The target is the Glu S.griseus protease inhibitor from flowering plants: MTDVCSDTGKSSWPELVGISGEVAVQIIVRENPKVRSTIVKEGMMVTMDFRCDRVRVWVDKYGIVKDIPQIG

The starting binder is a nanobody, numbered sequentially along its chain: QVQLQESGGGTVQPGGSLKLSCSAAPESFSSLESLGWFRQAPGQEREFVAGIYRSSGTTYYADSVKGRFTISRDNAMNAVYLQMNSVKAEDTAVYYCAASDTYVNVDNAEQYDYWGQGTQVTVSS

Here is the predicted structure of the unmutated complex.
Amino acid sequence: MTDVCSDTGKSSWPELVGISGEVAVQIIVRENPKVRSTIVKEGMMVTMDFRCDRVRVWVDKYGIVKDIPQIG
Amino acid sequence: QVQLQESGGGTVQPGGSLKLSCSAAPESFSSLESLGWFRQAPGQEREFVAGIYRSSGTTYYADSVKGRFTISRDNAMNAVYLQMNSVKAEDTAVYYCAASDTYVNVDNAEQYDYWGQGTQVTVSS
Repeated sequence: MTDVCSDTGKSSWPELVGISGEVAVQIIVRENPKVRSTIVKEGMMVTMDFRCDRVRVWVDKYGIVKDIPQIG
Repeated sequence: QVQLQESGGGTVQPGGSLKLSCSAAPESFSSLESLGWFRQAPGQEREFVAGIYRSSGTTYYADSVKGRFTISRDNAMNAVYLQMNSVKAEDTAVYYCAASDTYVNVDNAEQYDYWGQGTQVTVSS
């Protein structure tokens, strides 16, 4: 996979799996001020585009981060 | 599309208090996650004043206003407020309400999608 976002700073947050999605989004936008973030519940439909300024935080039904948050 | 409208501006003496309000239409603030107040004095760049996340209620303040200003929400009134206490001449500016659907870095004006027209606050003796 070609990395087209080389100037965006930190691009992945594997350390946030298993914590509250609410806490995760705040950490993400503080650590990389160039991105904006949303919480996405499992099963929700999202667009299939790619953005260098977006981090989707996928959570389970309890609001806990289930997938590694990353730019995309 | 969201329209933001500020109110409550005016003239206040140094050391006084003023409460600014921001309303949203046709959407309510319940659909807007990041909310902020910014200000701009003549000849200056726009600067962050205070911000709040809808879901967590976490608040942030510029150092220049910390301890004097309070940002808050009122879901029943569908409003966001900026309570300005112990005002100083340096607080004279046009104050703007801003919002985004997503979590943004609250002090980064470029990430906010919706802006009000501004309300003038003048601190004078």

Every structure and binding outcome here comes from prediction, and none has been measured.

## Trial 1

Binder T58 hydrogen-bonds to target Q26, and binder Y60 grazes Q26 and R30. In CDR3, Y103 hydrogen-bonds to target E22, rests against V25 and S37, and pairs backbones with S37. Do T58→S, Y60→D and Y103→R together weaken binding?

Yes, predicted binding falls sharply, leaving no reliable pose. Losing two aromatic rings may cost considerable packing, but the swaps cannot be judged separately.

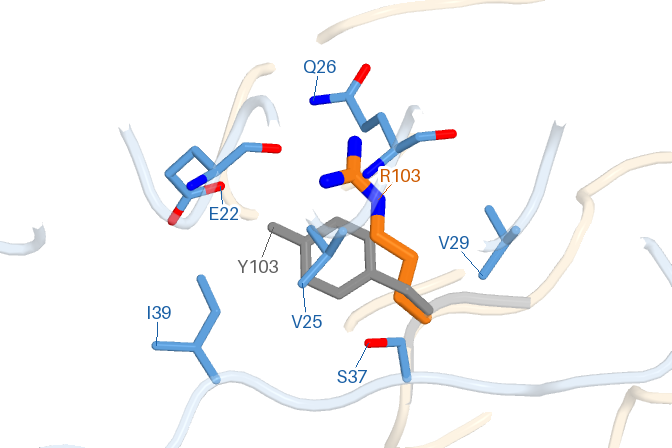
Y103→R is overlaid on the parent pose near target E22, V25 and S37, with the old side chain gray, the new one orange and target residues blue. Only one of the repeated predictions is pictured each time, with dashes for its possible hydrogen bonds; the text counts only contacts that most of the models share.

## Trial 2

Besides T58's bond to target Q26, the binder has T102 against target T38 and D113 in a salt bridge with target R36. Do T58→L, T102→D and D113→F compromise binding?

Yes, severely, according to the prediction, and the binder cannot be placed with confidence. Leucine and phenylalanine cannot supply the old hydrogen bond and salt bridge, which may contribute.

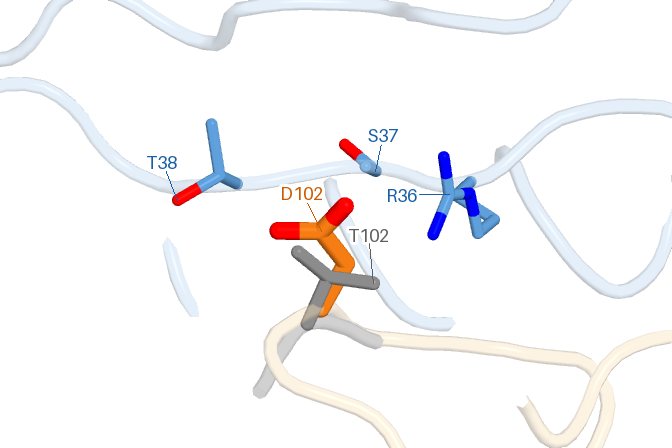
T102→D is shown with target R36, S37 and T38.

## Trial 3

Binder Y53 lies against target Q26, S55 brushes target E22, and N105 contacts target P33. Are Y53→R, S55→T and N105→T likely to hurt the interaction?

Yes, they are expected to hurt it badly, and no dependable pose emerges. Replacing a ring with a flexible cation is the biggest chemical change, though any of the three could be responsible.

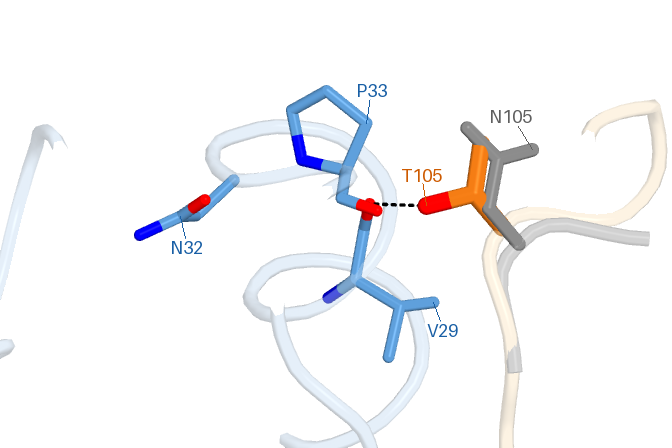
N105→T is shown with target V29, N32 and P33.

## Trial 4

Binder Y103 reaches target E22, V25 and S37. How would Y103→E alone change the interaction?

It would greatly weaken predicted binding, leaving the pose uncertain. Glutamate probably fails to replace the ring's packing against V25, and it brings a negative charge toward acidic E22.

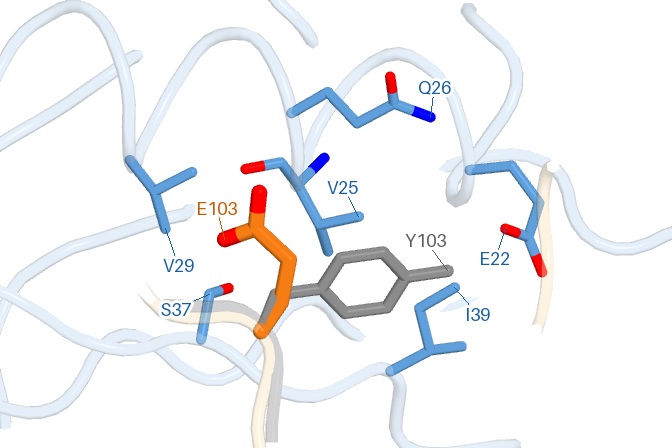
Y103→E is overlaid on the parent pose near target E22, V25 and S37.

## Trial 5

Binder Q111 hydrogen-bonds to the backbone of target P33 and V35, while its own backbone bonds to R36. Would Q111→H with Y103→S, at the position touching target E22, V25 and S37, leave binding any different from the parent sequence's?

Yes, it is modelled as far weaker, with no trustworthy pose. Serine keeps a hydroxyl but presumably lacks tyrosine's reach and surface. The histidine's share is unknown.

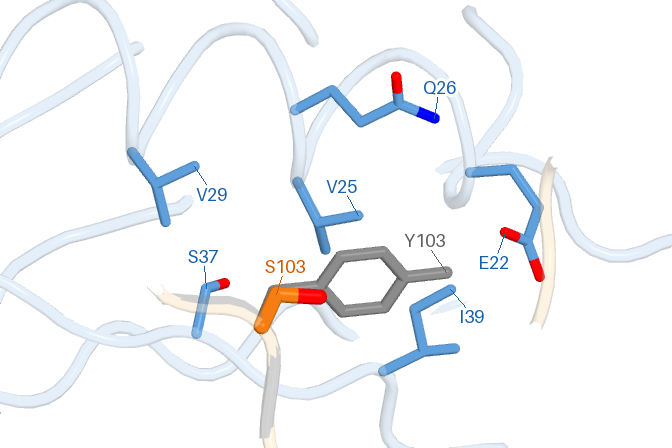
Y103→S is overlaid on the parent pose near target E22, V25 and S37.

## Trial 6

Binder S100, in CDR3, makes only glancing contact with target R36. Does S100→P weaken binding?

Yes, the predicted loss is large, and no convincing pose remains. So light a contact hardly explains this. Proline restricts the backbone and removes its amide hydrogen, so it may distort the loop carrying much of the interface.

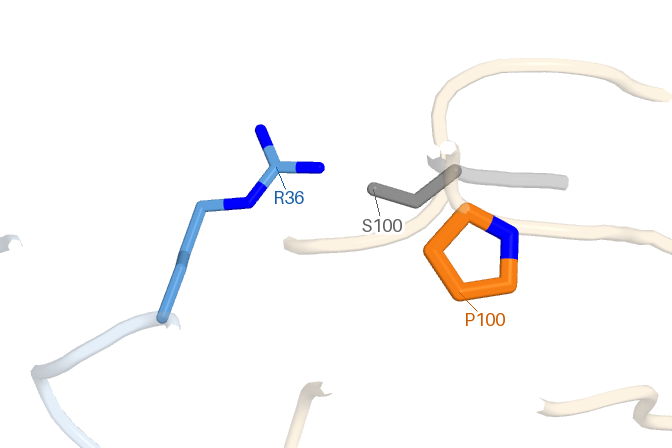
S100→P is shown with target R36.

## Trial 7

Binder L35, in CDR1, has no stable contact with the target. Does L35→F compromise binding?

No, it strengthens predicted binding, and this variant becomes the parent sequence. F35 also stays off the target, but binder Y60 now leans on target R30 and binder N105 hydrogen-bonds to it. The larger side chain may act indirectly by settling neighboring loops.

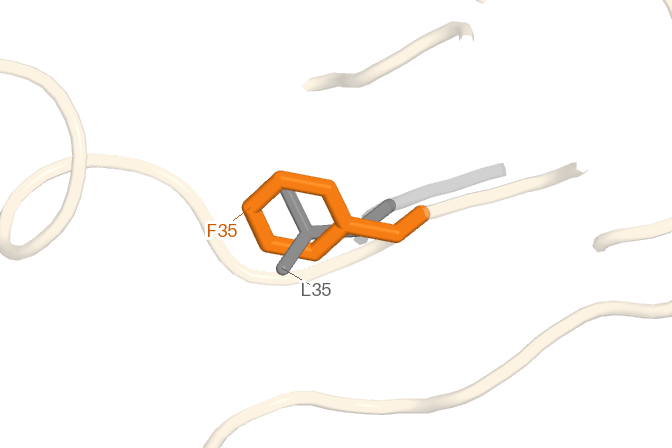
L35→F is shown with no target residue close enough to draw.

## Trial 8

Binder Y60 now rests against target R30. Is Y60→I likely to hurt the interaction?

Yes, the prediction is much worse and offers no secure pose. Short, branched isoleucine probably cannot lie along arginine as tyrosine does, and it has no polar tip.

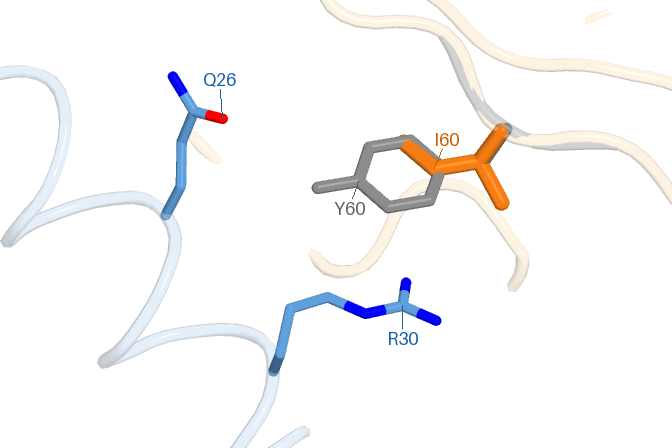
Y60→I is overlaid on the parent pose near target Q26 and R30.

## Trial 9

Binder N105 hydrogen-bonds to target R30 and touches P33. How would N105→D change the interaction?

It would weaken it greatly in the model, leaving the binder's placement in doubt. An acid beside arginine looks attractive, and the contacts do not explain the loss. Perhaps the site needs the amide's hydrogen-bond donor or tolerates a buried charge poorly.

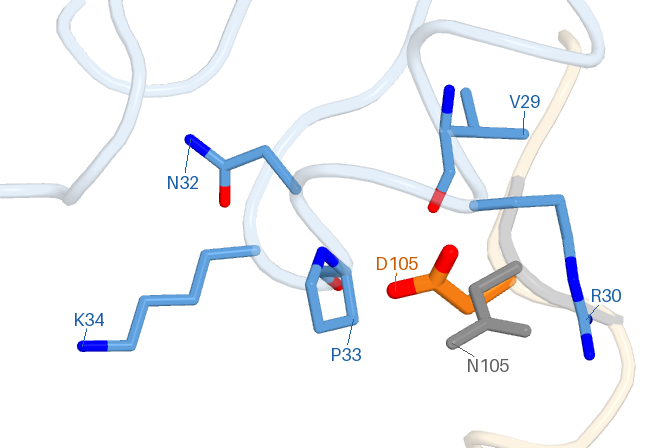
N105→D is overlaid on the parent pose near target V29, R30 and P33.

## Trial 10

Binder S55 skims target E22, T102 contacts target T38, and N108 hydrogen-bonds to the backbone of target P33. Would S55→K, T102→M and N108→L change binding relative to the parent sequence?

Yes, it is predicted to be stronger, and all three are carried forward. M102 spreads over target R36, S37, T38 and R54, L108 trades the hydrogen bond for packing on P33, and K55 only grazes E22. Binder Y103 also gains contact with target I39, and Q111 with R36. Added nonpolar contact may help, though no swap is isolated.

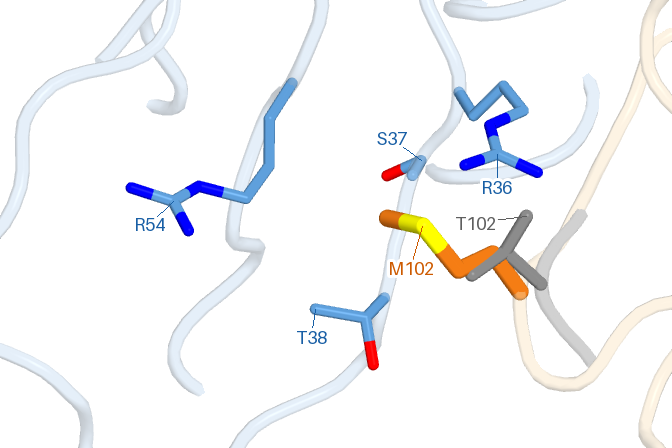
T102→M is shown with target R36, S37, T38 and R54.

## Trial 11

Binder M102 covers target R36, S37, T38 and R54. Binder Q111 bonds to the backbone of target P33 and V35, and both packs against and bonds to R36. Do M102→T and Q111→K weaken binding?

No, they improve computed binding, and both enter the parent sequence. The restored T102 hydrogen-bonds to R36 and contacts T38. K111 lies along target K34, bonds to its backbone and keeps its own backbone bond to R36. These contacts apparently outweigh having two positive charges close together, K111 and R36, though the credit cannot be split between the swaps.

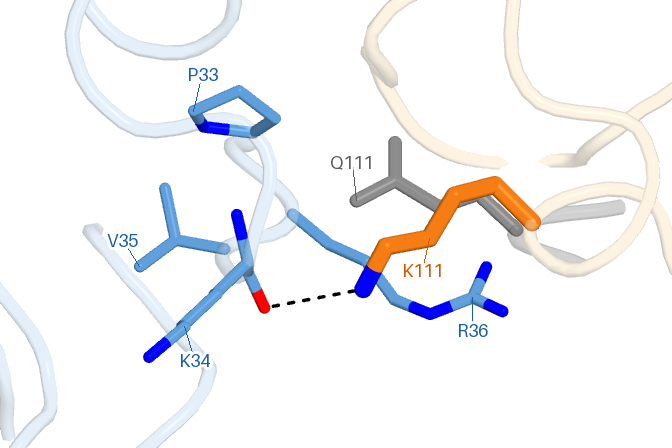
Q111→K is shown with target P33, K34, V35 and R36.

## Trial 12

Binder E33 makes no lasting target contact, while D107 forms a salt bridge with target R30. Do E33→L and D107→E compromise binding?

No, predicted binding is about the same, and the parent sequence stays. L33 remains off the target and E107 keeps the bridge, although binder N105 loses its bond and packing with R30. Preserving the charge pair may be enough.

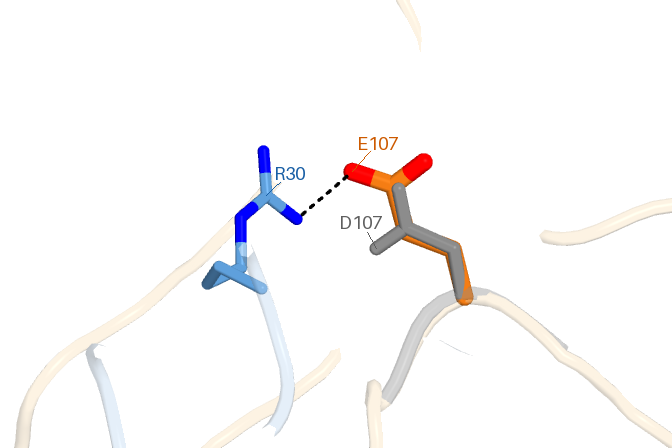
D107→E is shown with target R30.

## Trial 13

Binder Y53 contacts target Q26, Y60 contacts R30, and Y103 spans E22, V25 and S37. Are Y53→G, Y60→F and Y103→G likely to hurt the interaction?

Yes, a steep drop is predicted, with no credible pose. The glycines remove two rings and probably loosen their loops, so the milder Y60→F cannot be assessed.

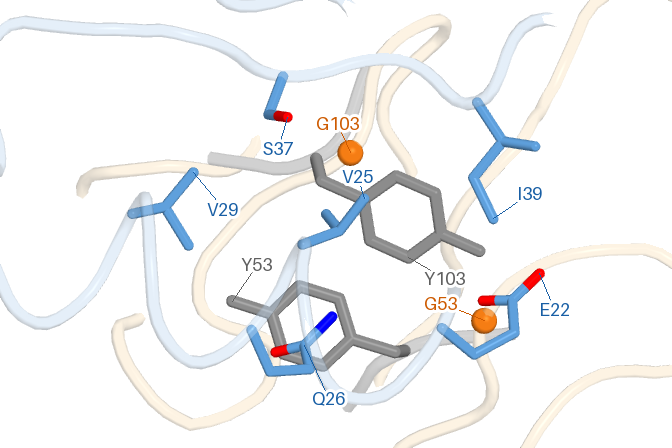
Y103→G and Y53→G are shown with target residues including E22, V25, Q26 and S37.

## Trial 14

Binder Y53 sits against target Q26, and D113 pairs with target R36. How would Y53→F and D113→R change the interaction?

They would make predicted binding much weaker. F53 still packs against Q26, but R113 has no steady hold on the target. Reversing the charge opposite R36 is the likelier cause, although the lost tyrosine hydroxyl could also matter.

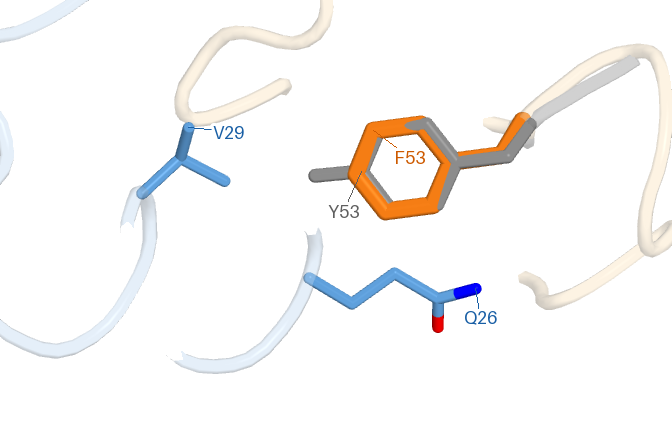
Y53→F is shown with target Q26 and V29.

## Trial 15

Binder S31 has no consistent target contact, and D107 pairs with target R30. Would S31→I and D107→E leave binding any different from the parent sequence's?

No, it is expected to be essentially unchanged, so neither is kept. I31 stays clear of the target, and binder N105 stops packing against R30. The longer acid still makes the salt bridge, which probably explains the tolerance.

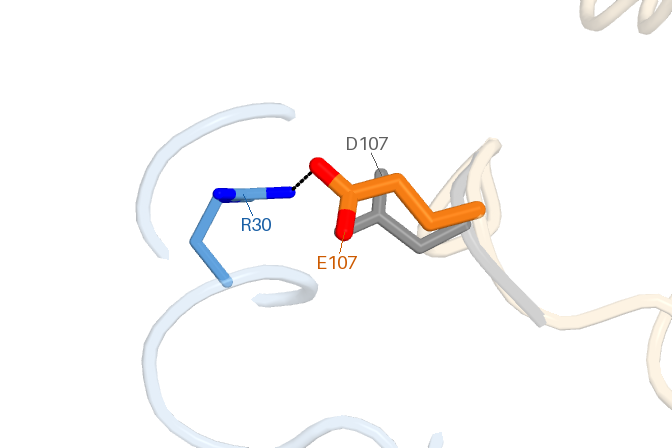
D107→E is shown beside target R30.

## Trial 16

Binder D107 bridges to target R30, while Y112 makes no steady target contact. Do D107→E and Y112→F weaken binding?

No, modelled binding looks unaffected, and the parent sequence stands. The bridge persists, and binder N105 again loses its packing on R30. F112 also stays off the target, suggesting that the hydroxyl there matters little.

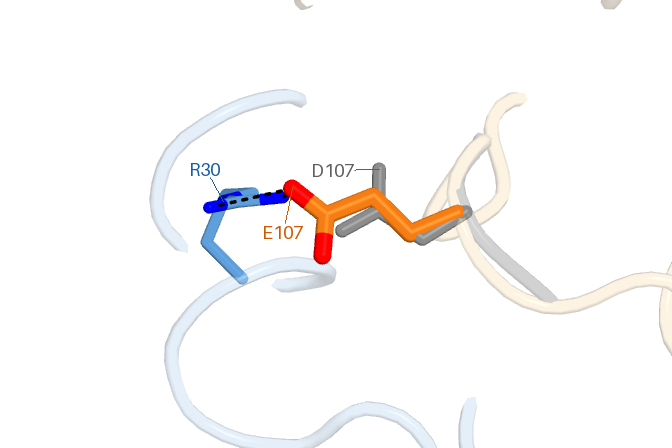
D107→E is drawn with target R30.

## Trial 17

In the current parent sequence, S100 hydrogen-bonds to target R36, D107 pairs with target R30, and S31 has no stable contact. Do S31→I, S100→A and D107→E compromise binding?

No, predicted binding holds about level, and the swaps are not adopted. A100 only brushes R36, I31 stays away, and E107 keeps its bridge while binder N105 loses its packing on R30. The serine's bond seems dispensable, supporting the idea that proline's problem here is backbone shape.

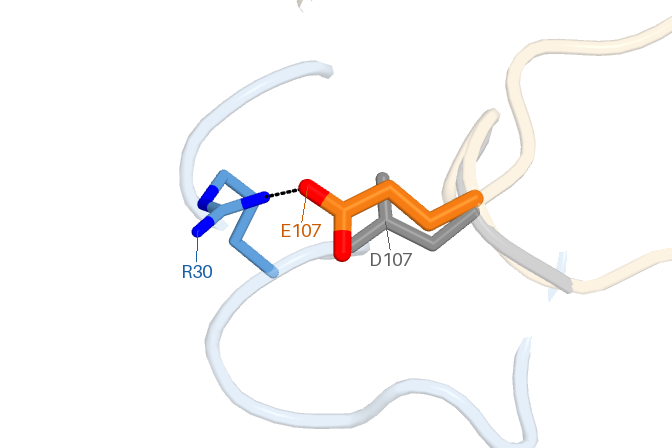
D107→E appears with target R30.

## What the target wants

The best design comes from trial 11. It differs from the start by L35→F, S55→K, N108→L and Q111→K, and has far better predicted binding and a confidently modelled interface.

Its sequence is: QVQLQESGGGTVQPGGSLKLSCSAAPESFSSLESFGWFRQAPGQEREFVAGIYRKSGTTYYADSVKGRFTISRDNAMNAVYLQMNSVKAEDTAVYYCAASDTYVNVDLAEKYDYWGQGTQVTVSS

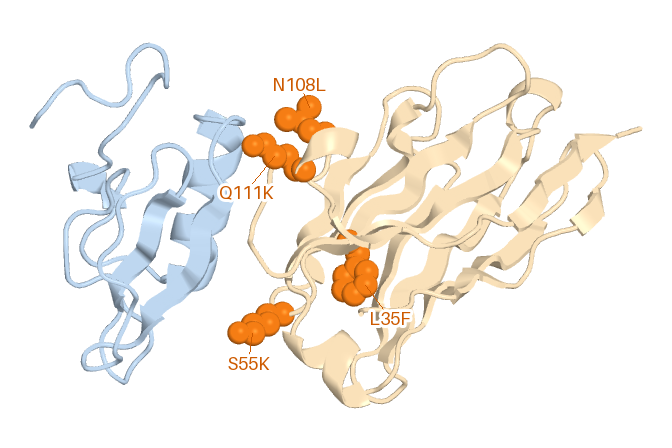
The final complex shows the target in pale blue and the binder in pale orange, with side chains changed from the start as orange spheres.

The predictions favor tyrosine at binder position 103, bonding to E22 and packing on V25 in the target's helix while pairing backbones with strand residue S37. Every variant replacing it fares far worse, though only glutamate is tried alone. Target Q26 is met by binder Y53 and by hydrogen bonds from S56 and T58.

Around target R30, the predictions favor binder Y60, a neutral N105 and either acid at 107. Around target R36, they favor D113, packing from V104 and a hydrogen bond from T102, with serine or alanine at 100. The best design also sets L108 and K111 against target P33 and K34, and K55 against E22, though these arrive alongside other swaps. Behind the interface, binder F35 is favored without touching the target.

The predictions disfavor proline at binder position 100, isoleucine at 60, an acid at 103 or 105 and, less certainly, losing the negative charge at 113.